# Side-chain replacements in a minibinder against a VOC domain-containing protein

The starting design was a 90-residue minibinder that lay with one of its strands alongside a strand of its target, a VOC domain-containing protein.

Target sequence: MPIQTATLRIARPSDNIDALIPFYVDGLGFELLFRFNQHENFDGIMLGHKGAGYHLEFTAKNGHAVGHAPTEDNLLVFYLPEGNDFNEAVARMEKAGFSAVTSFNPYWDRCGKTFEDPDGYRVVLVSTESPF

Starting binder sequence: SYYYVPPWVKEYANPDNLEYLGKVTYQGEKQEVYYNKKKGAVLIVNEDGDVLVAFKLDSFDKLEKYYSKKTWEELKKLIDELRKKLEKER

Folding the sequences together gives this model.
């Protein structure tokens, strides 16, 4: 299956891509891999980890507003079962100035911690292995 | 190899169209700066040839908030010199 080994890009618009950097870079530990400005009326950043099979893209179209997340349950979920990784990731978020929020689905509060980015999109850090 | 870089960036990085402007400190390392006259774009490139930043020259004055003070001052020096050179060629 060709898609089985494909690199995943998770892309979404934002009204203020620079406000996302403290959350994803300082908090979650993403690396700013690429920044572009004024390509066909878009500004953008690529965040990721060298060698990972995925990365994030945030874009802003000049003169166009997209608003906040449409629900409290628009998630990225990171499973951190090894050693002290979960606790270190939560502590890093807190040191960067971000506090956990109550999850829309209470399941996520039982197995992890939920954080909300400046656009209202959420990230869950989970202390257990992915079930799949 | 960085698969996250959009294909249009490779066109901007075509060495046939690039003029080297100098170096800046970006993300704690010395990086090379190039200008593509055909595209009107400035690139910041690492030692391995990966494009880290791309922007249109005409947008530069709006970009200060995206850089540390050190990087911005170093970029501004190179861009000011480039702009003077381009004005003489008009």
């Amino acid at each position: 299956m060709p898609i089985q080994t494909a690199t995943l890009r998770i892309a979404r618009p934002s009204d203020n891509i620079d406000a996302l950097i403290p959350f994803y870079v300082d908090g979650l530990g993403f690396e700013l891999l690429f920044r572009f400005n004024q390509h066909e009326n878009f500004d953008g950043i690529m965040l990721g980890h060298k060698g990972a099979g995925y990365h994030l893209e945030f874009t802003a179209k000049n003169g166009h507003a997209v608003g906040h997340a449409p629900t409290e349950d628009n998630l990225l979920v990171f499973y951190l079962p090894e050693g002290n990784d979960f606790n270190e990731a939560v502590a890093r978020m807190e040191k960067a100035g971000f506090s956990a929020v109550t999850s829309f689905n209470p399941y996520w509060d039982r197995c992890g911690k939920t954080f909300e980015d400046p656009d209202g999109y959420r990230v869950v850090l989970v202390s257990t292995e992915s079930p799949f | 190899s960085y698969y996250y870089v959009p294909p249009w960036v490779k066109e901007y990085a075509n060495p046939d169209n690039l003029e080297y402007l100098g170096k800046v400190t970006y993300q704690g390392e010395k990086q090379e700066v190039y200008y593509n006259k055909k595209k009107g774009a400035v690139l910041i490139v690492n030692e391995d040839g990966d494009v880290l930043v791309a922007f249109k020259l005409d947008s530069f004055d709006k970009l200060e908030k995206y850089y540390s003070k050190k990087t911005w001052e170093e970029l501004k020096k190179l861009i000011d010199e480039l702009r003077k050179k381009l004005e003489k060629e008009r």

All structures and effects on binding described here are a prediction model's estimates, presumably sensible but never measured.

In the binder's fourth strand, L52 and A54 formed backbone hydrogen bonds with target R35, and A54 also paired with target N37. Binder Y4 and P6, in the N-terminal loop, gathered around target F34 together with V9 and A54. From the first helix, binder W8 rested against target F36 and H39. The second helix placed binder S59 against target Q38, L63 against target N37, and Y66 against target D18 and R35.

Each trial made one replacement in the parent, meaning the best design up to that point, and was judged against it.

## Trial 1: Y12N

Y12N, in the binder's first helix, made the modelled interaction much weaker. The tyrosine had only grazed target H39, yet with asparagine in its place the binder could no longer be positioned on the target with confidence. So light a contact does not explain so large a loss. The ring may have supported the binder's own fold, or asparagine, a poor helix former, may have unsettled the helix. Y12 was retained.

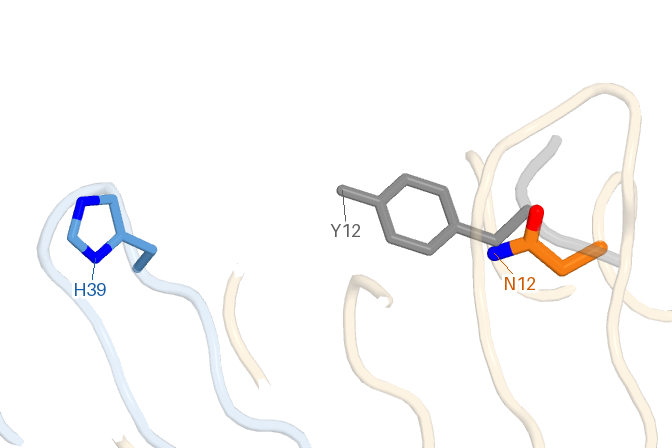
Binder replacement Y12N near target H39, with the old side chain in gray, the new one in orange and the target residue in blue. Here and below, any dashes link polar atoms that lie close in one sampled model; the discussion ignores those that don't recur across predictions.

## Trial 2: V9E

With V9E, also in the first helix, the modelled interface deteriorated. Valine had leaned on target F34, whereas glutamate found no lasting partner. The binder shifted, and its Y4 lost contact with target H55. A charged carboxylate was probably a poor substitute for a compact hydrophobic group beside an aromatic ring, and the parent kept its valine.

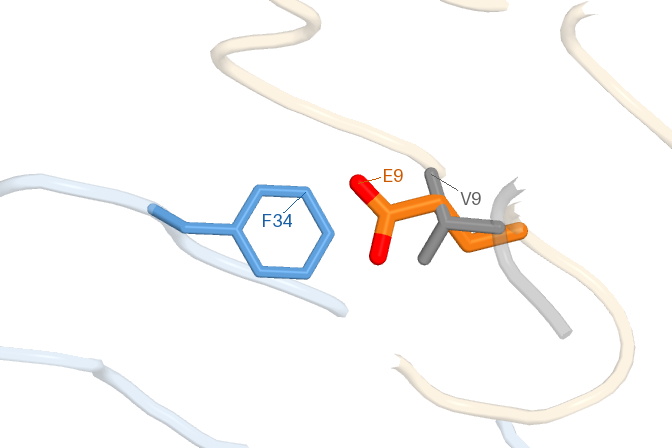
Binder replacement V9E beside target F34.

## Trial 3: Y26T

The replacement Y26T, in the binder's first strand, was computed to be unfavorable. Tyrosine had just reached target L32, and threonine made no persistent contact. The neighboring binder residue, Q27, also lost its hydrogen bond to the backbone of target L32, which suggests that the large ring helped hold this stretch in position. The replacement was dropped.

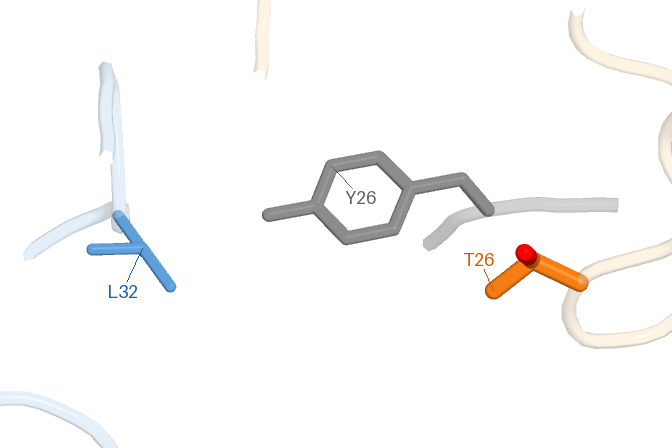
Binder replacement Y26T near target L32.

## Trial 4: A54L

A54L, in the fourth strand, left the modelled interaction about as strong as before. Like alanine, leucine touched target F34 and made backbone hydrogen bonds with target R35 and N37. Nearby, binder Y12 settled against target H39 while binder W8 lost its hydrogen bond to that histidine. The larger side chain apparently fitted without adding any net benefit, so alanine stayed.

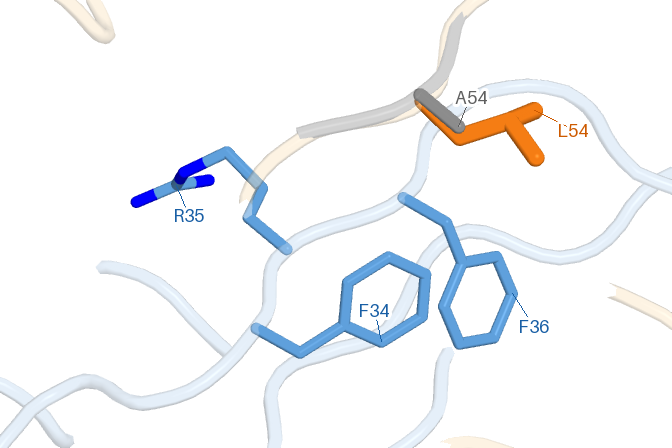
Binder replacement A54L with target F34, R35 and F36.

## Trial 5: V5L

The modelled interaction got stronger with V5L, in the N-terminal loop. Valine had made no consistent contact with the target, but leucine, which extends one carbon farther, reached target F34. The gain plausibly came from covering more of this hydrophobic ring, which several binder side chains already surrounded. The V5L design became the parent.

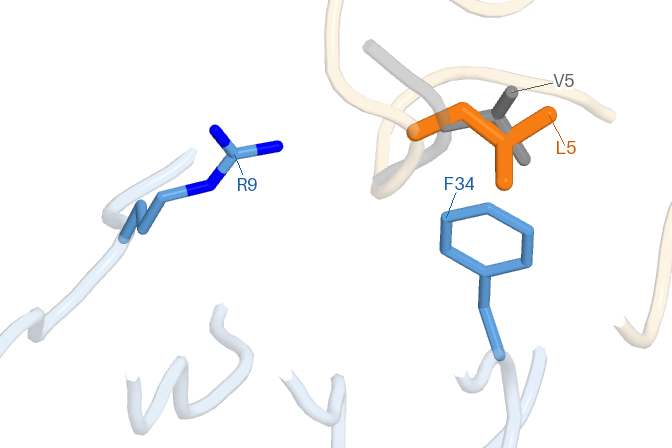
Binder replacement V5L with target R9 and F34.

## Trial 6: W8F

By the model, W8F in the first helix made the design less likely to bind. Phenylalanine still lay against target F36 and H39, but the hydrogen bond that tryptophan had made to H39 was gone. Phenylalanine has a smaller ring system and lacks the indole NH, and either difference could have contributed. The parent kept W8.

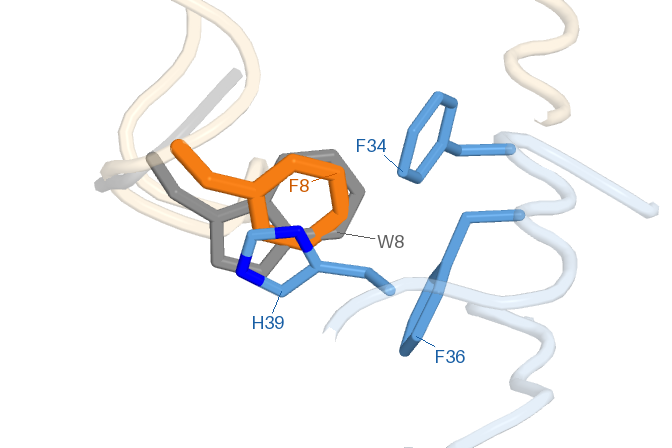
Binder replacement W8F among target F34, F36 and H39.

## Trial 7: V51F

V51F, in the loop leading into the fourth strand, weakened the modelled interaction. Both valine and phenylalanine contacted target F34, so the contacts alone do not account for the result. One possibility is that a rigid aromatic ring fitted less comfortably among the binder side chains already clustered there. Valine was retained.

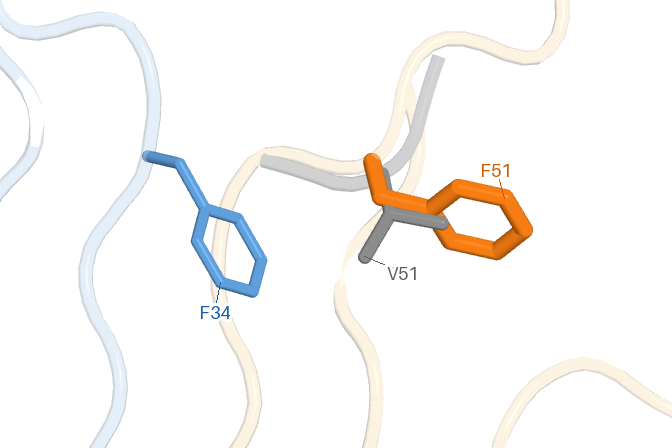
Binder replacement V51F next to target F34.

## Trial 8: Y3S

In the N-terminal loop, Y3S was computed to be roughly neutral. Tyrosine had lain against target T7 and H55 and hydrogen-bonded to the backbone of target H49 and G51. Serine merely brushed target T7, R9 and H55. The tyrosine's contacts therefore seem to have been worth little overall, perhaps because water could satisfy the same polar groups. The parent was unchanged.

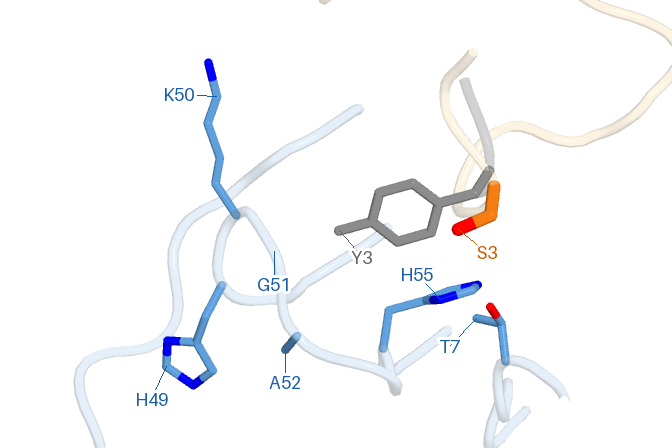
Binder replacement Y3S with target T7, H55 and the stretch from H49 to A52.

## Trial 9: P6D

The modelled interface neither improved nor deteriorated appreciably with P6D, in the same loop. Proline had made nonpolar contact with target F34 and M46. Aspartate instead formed a salt bridge with target R9, while sitting close to the like charge of target E57.

Binder W8 gained contact with target F34, but binder Y3 left target T7, and binder Y4 lost both its contact with target F34 and its backbone hydrogen bond to target R9. The gains and losses may have roughly cancelled. Proline stayed.

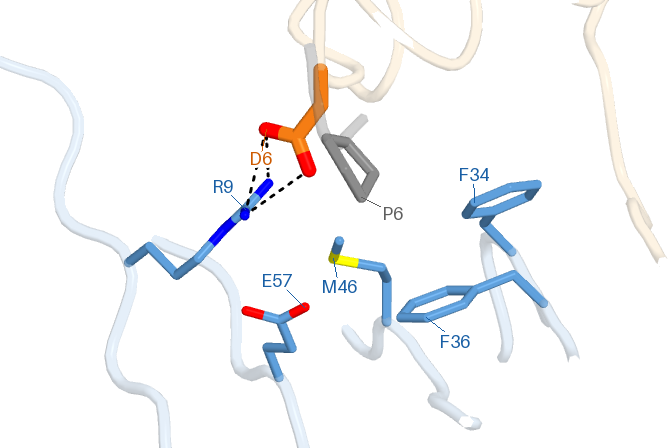
Binder replacement P6D with target R9, F34, M46 and E57.

## Trial 10: F55S

After F55S, in the fourth strand, the design was less likely to bind, by the model. Phenylalanine had hardly met target N37, whereas serine sat against it and formed a hydrogen bond. Binder K56 and S59 gained backbone hydrogen bonds to the same asparagine, and binder W8 reached target F34.

However, binder L63 came away from target N37, and binder Q27 lost its hydrogen bond to target L32. The phenylalanine may have braced the binder internally, a role that extra polar contacts could not replace. F55 was kept.

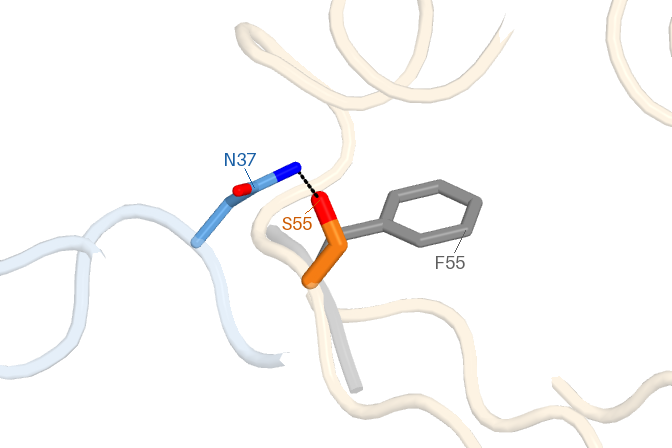
Binder replacement F55S beside target N37.

## Trial 11: P6E

P6E, in the N-terminal loop, was computed to be unfavorable. Like aspartate, glutamate formed a salt bridge with target R9 near the negative charge of target E57, although it preserved contact with target M46. Binder W8 again reached target F34, and binder Y3 again left target T7.

This time both Y4 and L5 of the binder lost contact with target F34. Since aspartate had been tolerated, charge alone is an unlikely explanation, and the additional loss at L5 may have tipped the balance. The replacement was not carried forward.

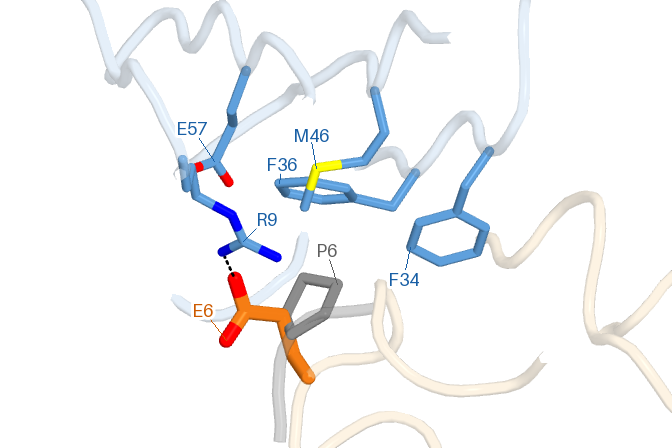
Binder replacement P6E with target R9, F34, M46 and E57.

## Trial 12: Y2S

With Y2S, near the binder's N-terminus, the modelled interface improved. Neither tyrosine nor serine held a steady contact with the target, but binder W8 now touched target F34. That contact had also appeared in trials that brought no gain, so it is at most a partial explanation. A smaller residue may have let the loop settle more favorably. The new parent carried Y2S/V5L.

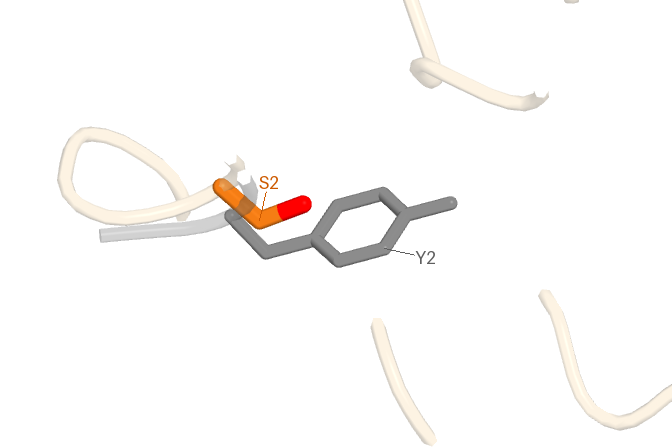
Binder replacement Y2S, with no target residue near enough to be drawn.

## Trial 13: W8F

Repeated in the Y2S/V5L parent, W8F again made the modelled interaction weaker. Phenylalanine stayed against target F36 and H39 but lacked both the hydrogen bond to H39 and tryptophan's recently acquired contact with target F34. Binder P6 gained contact with target F36, evidently without compensating. The same outcome in two parents supported a preference for the larger, hydrogen-bonding indole, and W8 remained.

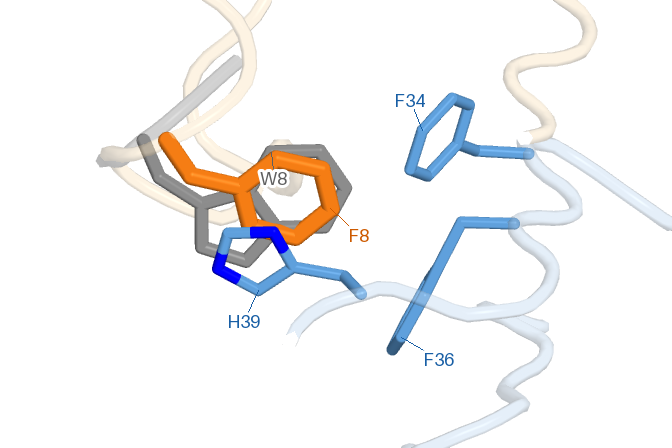
Binder replacement W8F with target F34, F36 and H39.

## Trial 14: Y66Q

Y66Q, in the second helix, was computed to be favorable. Tyrosine had rested against target D18 and R35. Glutamine gave up the aspartate contact, remained alongside the arginine and added a hydrogen bond to it. A flexible amide probably suited this charged patch better than a bulky ring did. The parent became Y2S/V5L/Y66Q.

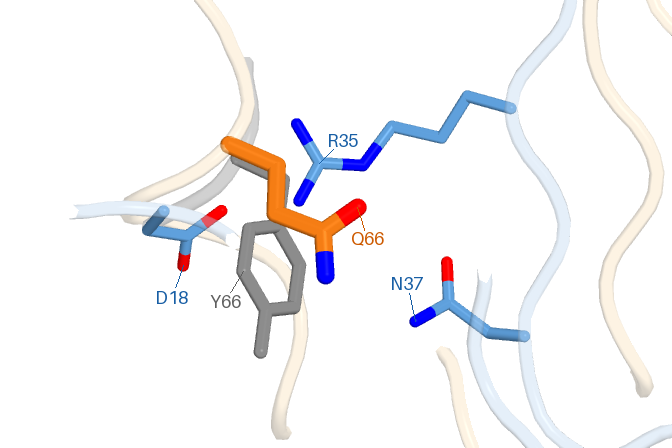
Binder replacement Y66Q with target D18, R35 and N37.

## Trial 15: A54I

A54I, in the fourth strand, left the design about as likely to bind, by the model. Isoleucine preserved the contact with target F34 and the backbone pairing with target R35 and N37. Target H39 lost its hydrogen bond with binder W8 and gained one with binder Y12. As with leucine, the result suggested that this position contributed mainly through its backbone. Alanine was kept.

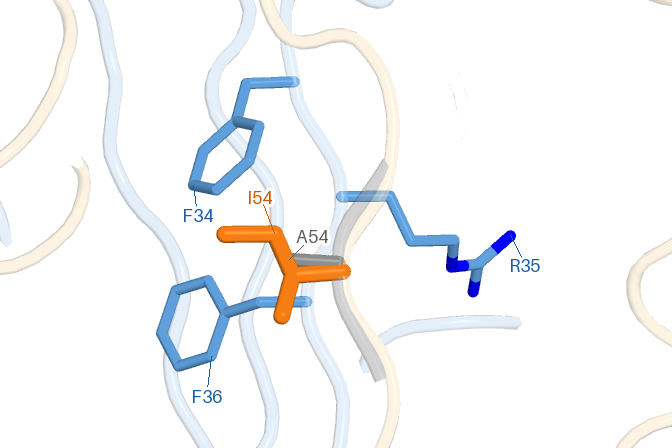
Binder replacement A54I with target F34, R35 and F36.

## Trial 16: F55V

The modelled interface deteriorated with F55V, in the same strand. Valine made fuller contact with target N37 than phenylalanine had, and binder Y12 gained a hydrogen bond to target H39, so the contacts do not explain the loss. Both a polar and a nonpolar smaller residue had now been unfavorable here, consistent with a structural role for the ring within the binder. The parent kept F55.

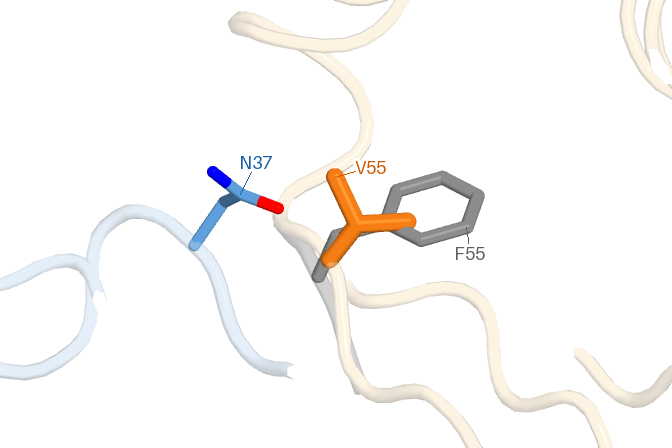
Binder replacement F55V beside target N37.

## The final design

The best design was Y2S/V5L/Y66Q. Its modelled interaction was much stronger than that of the starting design, and its interface was predicted with confidence.

Final binder sequence: SSYYLPPWVKEYANPDNLEYLGKVTYQGEKQEVYYNKKKGAVLIVNEDGDVLVAFKLDSFDKLEKQYSKKTWEELKKLIDELRKKLEKER

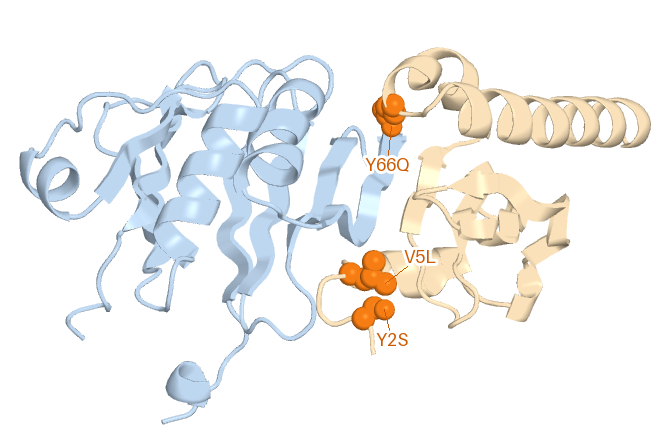
The whole final complex, with the target in pale blue, the binder in pale orange and the side chains changed by Y2S/V5L/Y66Q as orange spheres.

## What this target wants from a binder

The predictions favored a binder that paired its backbone with target R35 and N37, through positions 52 and 54, and surrounded target F34 with hydrophobic groups. Binder Y4, L5, P6, W8, V9, V51 and A54 formed that cluster. Size preferences were local: leucine was preferred to valine at position 5, valine to phenylalanine at 51, and alanine, leucine and isoleucine were about equivalent at 54.

Around this center, the model favored tryptophan at binder position 8, against target F36 and H39, and a hydrogen-bonding glutamine at 66, facing target R35. Serine was preferred to tyrosine at binder position 2 and tolerated at 3.

The predictions argued against glutamate at binder positions 6 and 9, near target F34, although aspartate at 6 was tolerated. They also argued against the smaller residues tried in place of binder Y12, Y26 and F55. These aromatic side chains had little direct contact with the target, but may have held the binder in the shape its interface required.